# Tuning an antibody Fv against a bacterial type 12 methyltransferase

The target was a bacterial type 12 methyltransferase, possibly a single domain of it: MVDALPLRPGMRVIEIGRGPGAMAREIAARIGEGHVLAVDRSATAVKQAEAGCAAEIAAGRMSVREASAEDFALLPGEAPYDLAVAIRVGAFDGRFPAAGEQARPRLRAALVPGGKLYIDGGDPLREFPLSQ

The starting antibody Fv was: VH: QVQLVQSGAEVKKPGASVKVSCKAFGYTFTNYFIHWVRQAPGQGLEWVGWINPKYGKTRYAQKFQGRVTMTRDTSISTAYMELSRLRSDDTAVYYCARLVPFPGPTGFGYWGQGTMVTVSS VL: DIQMTQSPSSVSASVGDRVTIACQASQSIYNQLNWYQQRPGKAPQLLIYKASTLQSGVPSRFSGSGSGTDFTLTINSLQPEDFATYYCQQSRSSPRTFGGGTKLEIK

The two are predicted to dock like this:
Amino acid sequence: MVDALPLRPGMRVIEIGRGPGAMAREIAARIGEGHVLAVDRSATAVKQAEAGCAAEIAAGRMSVREASAEDFALLPGEAPYDLAVAIRVGAFDGRFPAAGEQARPRLRAALVPGGKLYIDGGDPLREFPLSQ
Amino acid sequence: QVQLVQSGAEVKKPGASVKVSCKAFGYTFTNYFIHWVRQAPGQGLEWVGWINPKYGKTRYAQKFQGRVTMTRDTSISTAYMELSRLRSDDTAVYYCARLVPFPGPTGFGYWGQGTMVTVSS
Amino acid sequence: DIQMTQSPSSVSASVGDRVTIACQASQSIYNQLNWYQQRPGKAPQLLIYKASTLQSGVPSRFSGSGSGTDFTLTINSLQPEDFATYYCQQSRSSPRTFGGGTKLEIK
């Protein structure tokens, strides 16, 4: 799964959903000195990620934020991200398409020009269009 | 207190190799990359590369690819940079450095004292 | 690679003066710009990261501003210990690249 992402050293990456941060940690290991923001709507998932990724967070390679994709916005002074990934997230996998439509402009605004959202359901990943 | 202590000055002839060490104190060595930066006399700063001490993964500036090797020994919290096939324009002070711990890429908040490498015939 | 251009290459000023140093990136680096001070014979020291965030222990007379491609380091009320060379550095893209430096001489 992570091997299918077009990761480059130094990238800024948003991971949406996916619980205690295992994928975010693996991404952080691949991008080196970049940054991974793990976003989850669940306060429980955020606490689990904070505990499981304490070393990465202390080093500044990872941060965790309680937020939904449809309400997401960069913090003041936060640089945009190079790519986003969401695995088995209902907003993007067909389960909650209205949430996906609300999230589309939010993620477009949080990414650099040409930045992409990758989701499950491809080989093994596919692009979720943000320009529609 | 975070501290990076480097090996002493080296004098080398063209064609030789040099290996500079950087010993880390005051933090968990495997949690932070060690970067290497050099400065020729009277010149600016030039990034050479980094090593991730946890896994040993490295990234080098294209200019140094094929001539530089970065390694580490986690049992003694020490990073190494070896530069081969030395030329006179490799004469420089070589620094190791570490990032400030803050979300996202930051600046080099911690530096070694520098190691002068002089390449002369 | 992202090229960083600093200006001026040197400046002379008196104690108490306000000095500005410019840094320009060859493409947008957003706010991912760091400033260093290097005194003669010493390693560089981080002054500012993320364009405007002062590193711990840095006097408030130093400030950074800018985003995108154009950045400024400002020293208000110059002090004798501010004699040094100043470098900008981008941390947006690998490889990290530095500006050519600005030597500040105190009259």

Numbering runs sequentially along each chain, without an antibody numbering scheme. Nothing was tested at the bench, and all structures and effects on binding were a model's predictions.

The site was made largely of target loops. The heavy chain met Gly32 to His35, Ala58 to Arg61 and Pro9, while the light chain covered Gly77, Ala79, Pro80 and Val112. The target's acidic Glu33 and Asp82 formed salt bridges with light-chain Arg96 and Arg92, respectively. Each variant was built on and compared with the parent, meaning the best design so far.

## 1. Heavy-chain Lys57Gln/Pro103Ser

With Lys57Gln/Pro103Ser, predicted binding was much weaker. Lys57 in CDR-H2 had only grazed target Arg30, as Pro103 in CDR-H3 had target His35 and Gly60. The model could not place the variant reliably, leaving no new contacts to read. Proline restricts the backbone, so its removal may have loosened CDR-H3, but either substitution could have been responsible.

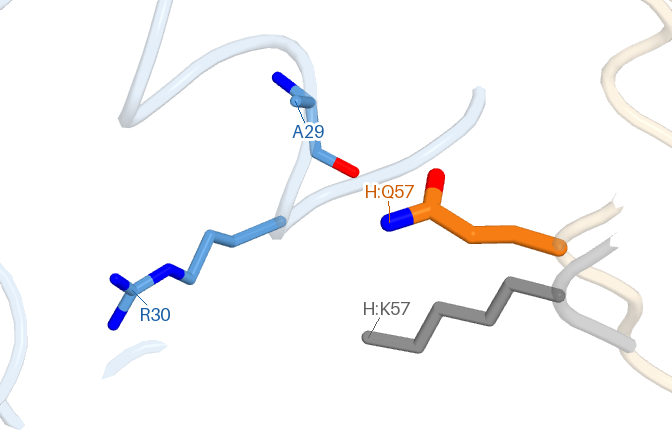
Heavy-chain Lys57Gln is shown near target Ala29 and Arg30, with the old side chain gray, the new one orange and target residues blue. Only one of the repeated predictions is pictured each time, with dashes for its possible hydrogen bonds; a bond that most other predictions lack is treated as absent in the text.

## 2. Heavy-chain Arg59Leu/Gly104Asn

The Arg59Leu/Gly104Asn variant was less likely to bind, by the model. Leu59 rested against target Pro9, as the arginine had. In CDR-H3, however, the Gly104 backbone had hydrogen-bonded to target His35 and Gly60, and Asn104 held no lasting contact. Heavy-chain His35 also lost its hydrogen bond to target Glu33, although heavy-chain Lys57 gained one to the target's Arg30 backbone. Glycine, having no side chain, may have allowed a closer approach. The starting design remained the parent.

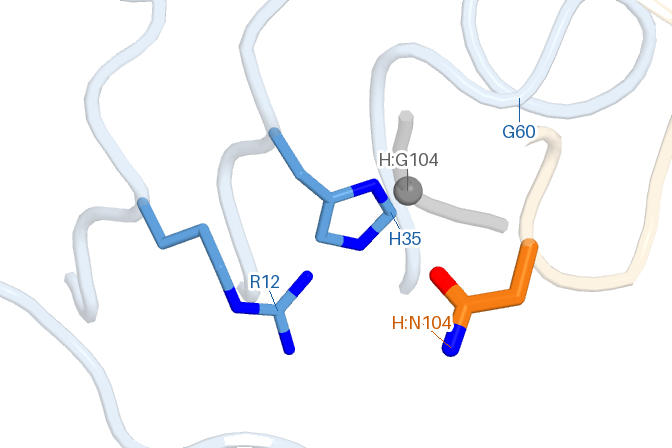
Heavy-chain Gly104Asn is shown with target Arg12, His35 and Gly60.

## 3. Heavy-chain Tyr55Lys/light-chain Gln32Leu

Tyr55Lys/Gln32Leu made predicted binding stronger, and both substitutions were carried forward. Tyr55 in CDR-H2 had brushed target Ala29, whereas Lys55 found no consistent partner. In CDR-L1, both Gln32 and Leu32 lay against target Ala79, whose methyl group plausibly suited nonpolar leucine better.

Light-chain Ser94 gained a hydrogen bond to target Glu33, and light-chain Arg96 gained one to its backbone. Meanwhile, heavy-chain Phe33 and His35 gave up their packing and hydrogen bond, respectively, with that glutamate. Neither substitution could be credited alone.

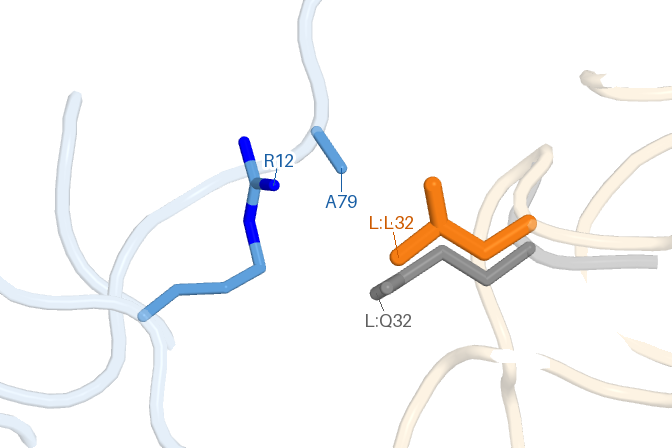
Light-chain Gln32Leu is shown with target Arg12 and Ala79.

## 4. Heavy-chain Phe108Leu/light-chain Leu32Gln

Predicted binding became far weaker with Phe108Leu/Leu32Gln, and no trustworthy complex emerged. The reversion removed the leucine beside target Ala79. Phe108 in CDR-H3 had made no persistent target contact, so any effect there was probably indirect, perhaps through the loop's support.

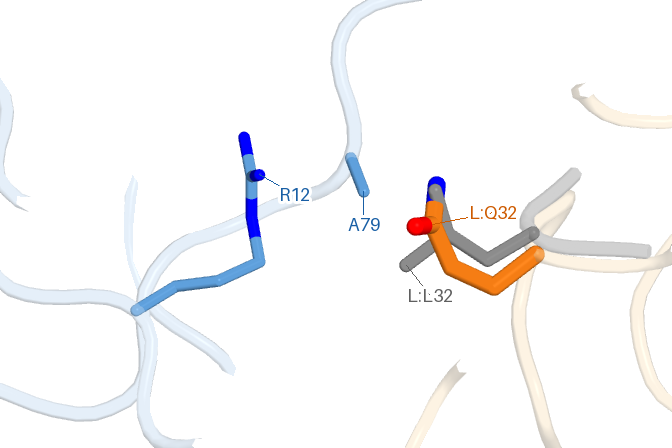
Light-chain Leu32Gln appears beside target Arg12 and Ala79.

## 5. Heavy-chain Phe33Leu

Phe33Leu alone left the Fv much less likely to bind, by the model. The CDR-H1 ring had lain against target Gly32 and Arg61, and with leucine the model settled on no dependable arrangement. Glycine exposes backbone that a flat ring can cover. Leucine is also hydrophobic, so shape and size appeared to matter in this parent.

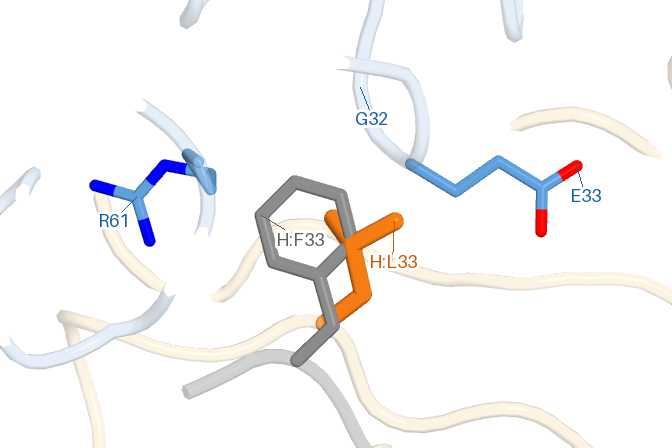
Heavy-chain Phe33Leu is shown with target Gly32, Glu33 and Arg61.

## 6. Light-chain Leu32Tyr/Ser94Thr

Leu32Tyr/Ser94Thr gave much weaker predicted binding. Tyr32 kept the contact with target Ala79 and added packing and a hydrogen bond with target Arg12. In CDR-L3, Ser94 had packed against target Pro9 and hydrogen-bonded to Glu33, but Thr94 only skimmed them. Light-chain Arg96 also lost its bond to the Glu33 backbone. Extra bulk at either position may have disturbed the fit.

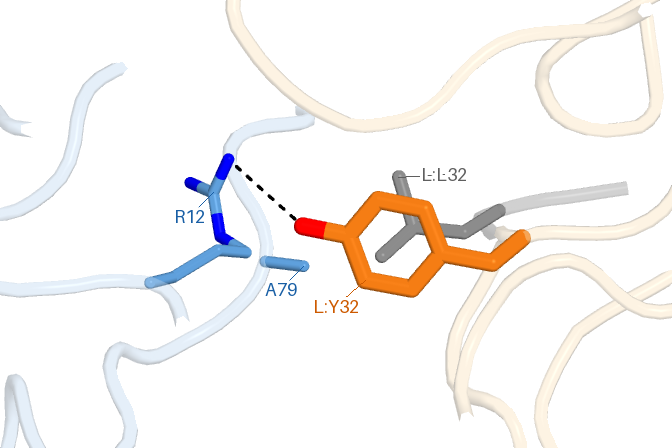
Light-chain Leu32Tyr is shown with target Arg12 and Ala79.

## 7. Heavy-chain Pro101Leu/light-chain Tyr30Phe

For Pro101Leu/Tyr30Phe, predicted binding was weaker. Leu101 in CDR-H3 retained proline's contact with target Ala59 and also reached Gly60. Phe30 in CDR-L1 covered target Pro80 and Val112, as tyrosine had. The losses lay elsewhere: heavy-chain Trp50 stopped packing against target Gly32, and light-chain Ser94 lost its bond to target Glu33, although the heavy chain gained packing on that glutamate. The contacts implicated neither substitution clearly.

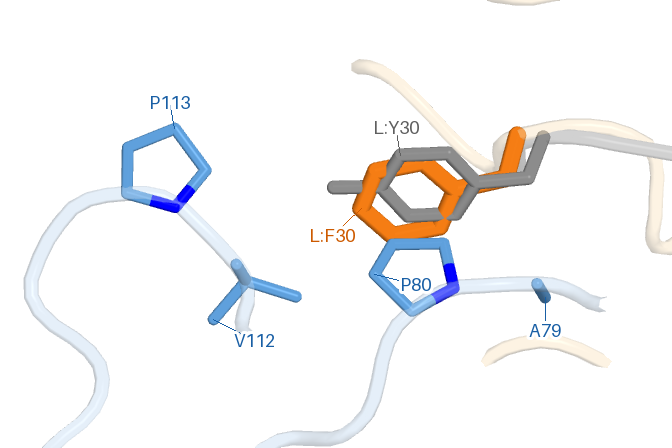
Light-chain Tyr30Phe is shown with target Ala79, Pro80, Val112 and Pro113.

## 8. Heavy-chain Phe33Pro/Val100Ile

The model rated Phe33Pro/Val100Ile far less likely to bind. The ring's packing against target Gly32 and Arg61 dwindled to a glancing contact between Pro33 and Arg61, a plausible cost in this parent. Ile100 in CDR-H3 just reached target Ala59, where valine had had no regular contact. Light-chain Arg96 again lost its bond to the target's Glu33 backbone.

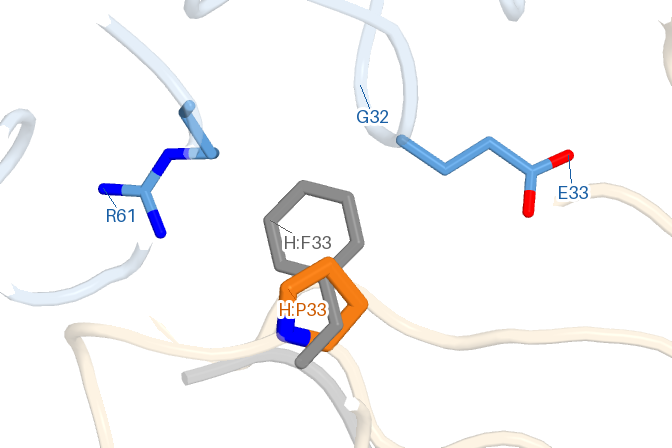
Heavy-chain Phe33Pro appears with target Gly32, Glu33 and Arg61.

## 9. Heavy-chain Phe33Asn

On its own, Phe33Asn made predicted binding much weaker. The small, polar asparagine only grazed target Gly32 and Glu33, and light-chain Ser94 lost its hydrogen bond to the latter. This parent seemed to depend on the surface that phenylalanine supplied.

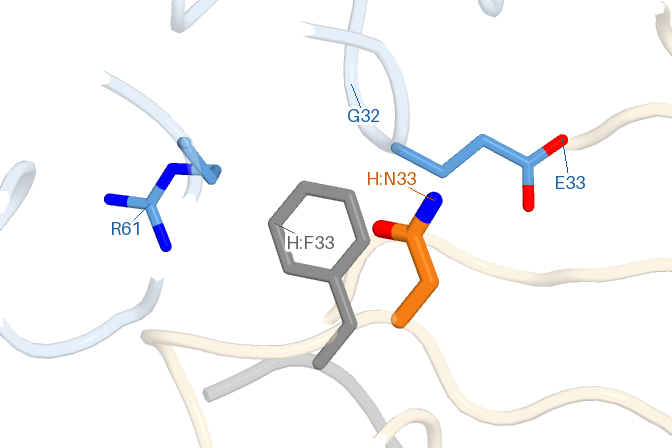
Heavy-chain Phe33Asn is shown with target Gly32, Glu33 and Arg61.

## 10. Heavy-chain Leu99Ser/light-chain Leu32Gln

Much weaker predicted binding followed Leu99Ser/Leu32Gln. Neither residue at CDR-H3 position 99 engaged the target steadily, while Gln32 merely brushed target Arg12 and Ala79. The heavy chain gained contacts with target Glu33 as light-chain Arg96 lost its backbone bond there. The result fitted a preference for leucine beside Ala79, but Ser99 could also have upset the antibody's internal packing.

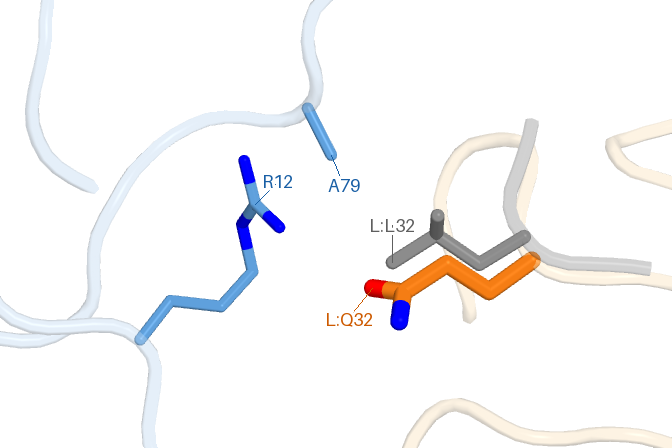
Light-chain Leu32Gln is shown with target Arg12 and Ala79.

## 11. Heavy-chain Phe102Lys

With Phe102Lys, predicted binding was stronger, and this variant became the parent. Phe102 in CDR-H3 had lacked a stable target contact, and Lys102 only skimmed target Gly60. Nearby, the heavy-chain Gly104 backbone gained a hydrogen bond to target Arg12, suggesting that a flexible, water-compatible side chain let the loop settle differently. The hydrogen bonds that light-chain Ser94 and Arg96 had gained in variant 3 disappeared, so they were apparently dispensable here.

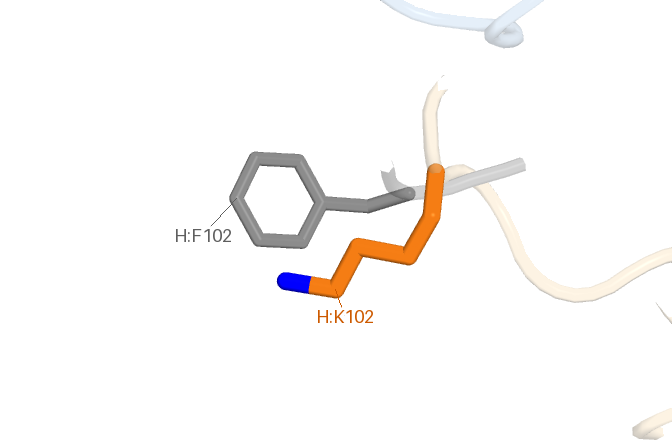
Heavy-chain Phe102Lys is shown with no target residue near enough to draw.

## 12. Heavy-chain Phe33Asn/Val100Ile

Phe33Asn/Val100Ile left predicted binding about the same, and the parent was kept. Phe33 had packed against target Gly32, Glu33 and Arg61, whereas Asn33 scarcely reached Glu33. Ile100 made a faint new contact with target Ala59. Heavy-chain His35 gained a hydrogen bond to target Glu33, and heavy-chain Trp50 packed against it, perhaps compensating for the ring. The contrast with variant 9 could have come from Ile100, Lys102 or both.

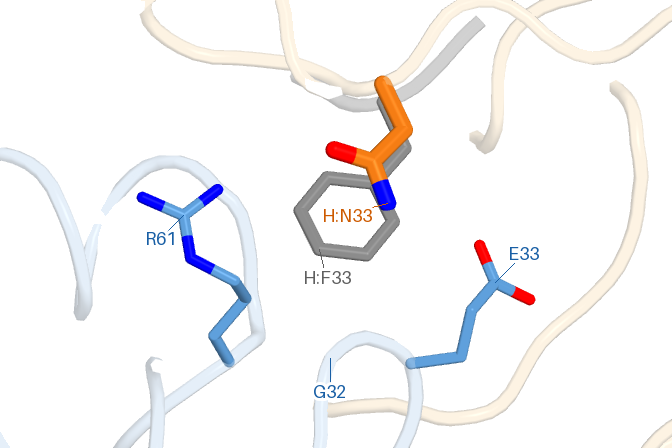
Heavy-chain Phe33Asn appears beside target Gly32, Glu33 and Arg61.

## 13. Light-chain Asn31Tyr

Asn31Tyr was much less likely to bind, by the model. Tyr31 in CDR-L1 preserved asparagine's hydrogen bond to the target's Gly77 backbone and added packing against Gly77, Glu78 and Ala79. These contacts did not explain the decline.

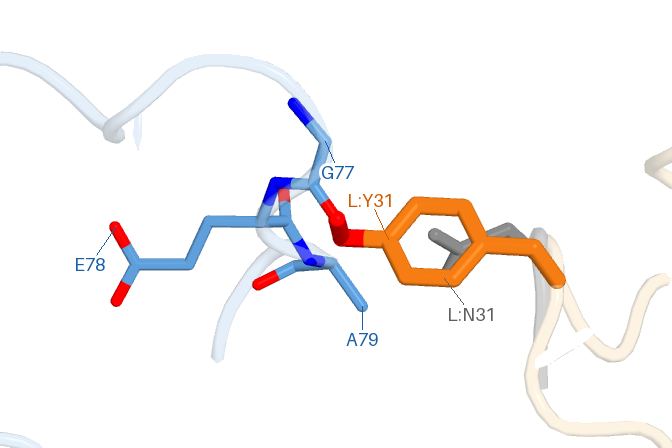
Light-chain Asn31Tyr is shown with target Gly77, Glu78 and Ala79.

## 14. Light-chain Arg92His

Predicted binding was far weaker with Arg92His. Arg92 in CDR-L3 had formed a salt bridge with target Asp82, and the variant could not be positioned with confidence. Histidine is shorter and mostly uncharged at neutral pH, so it probably could not sustain that pairing.

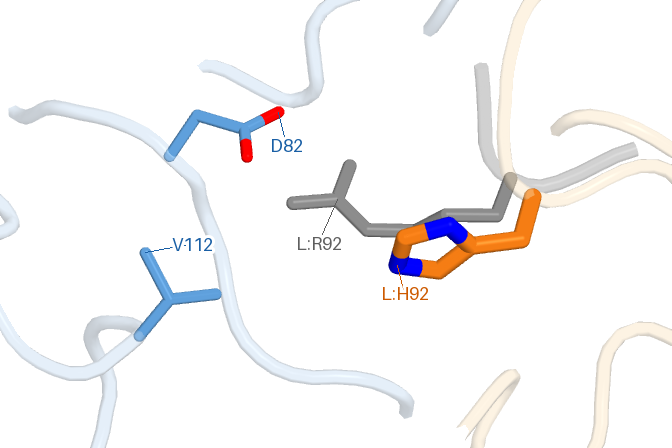
Light-chain Arg92His is shown with target Asp82 and Val112.

## The best design and what the target wants

Variant 11 was the best overall, with much stronger predicted binding than the start. It carried heavy-chain Tyr55Lys/Phe102Lys and light-chain Gln32Leu: VH: QVQLVQSGAEVKKPGASVKVSCKAFGYTFTNYFIHWVRQAPGQGLEWVGWINPKKGKTRYAQKFQGRVTMTRDTSISTAYMELSRLRSDDTAVYYCARLVPKPGPTGFGYWGQGTMVTVSS VL: DIQMTQSPSSVSASVGDRVTIACQASQSIYNLLNWYQQRPGKAPQLLIYKASTLQSGVPSRFSGSGSGTDFTLTINSLQPEDFATYYCQQSRSSPRTFGGGTKLEIK

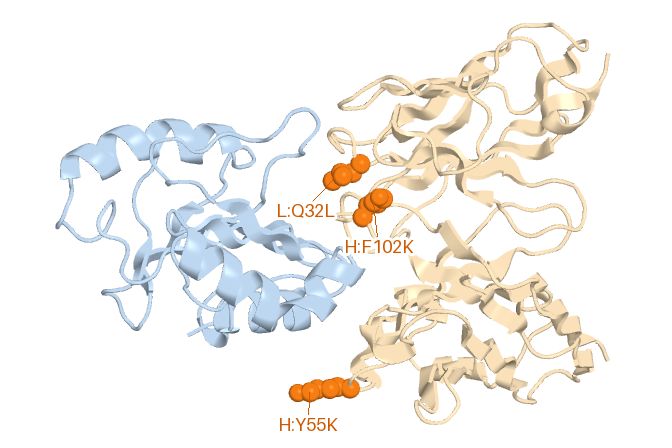
The final complex is shown with the target pale blue, the binder pale orange and side chains that differ from the start as orange spheres.

On the light chain, the predictions favored long, positive side chains facing the target's acids: Arg92 at Asp82 and, judging from contacts alone, Arg96 at Glu33. They also favored compact Asn31 at the target's Gly77 backbone. Nonpolar Leu32 appeared to suit target Ala79, and aromatic Tyr30 target Pro80 and Val112, though neither was varied alone.

On the heavy chain, they favored lysine over phenylalanine at 102 and, less certainly, Gly104 with its backbone bonded to target Arg12, His35 and Gly60. Aromatic Tyr32, Phe33 and Trp50 covered the target around Ala59 and Gly32. Phenylalanine was the safest choice at 33, replaceable in only one setting.

By the model, the changes to avoid were histidine at light-chain 92, tyrosine at light-chain 31 and removal of the heavy-chain Phe33 ring alone. Paired substitutions also argued for caution in replacing the CDR-H3 prolines at 101 and 103.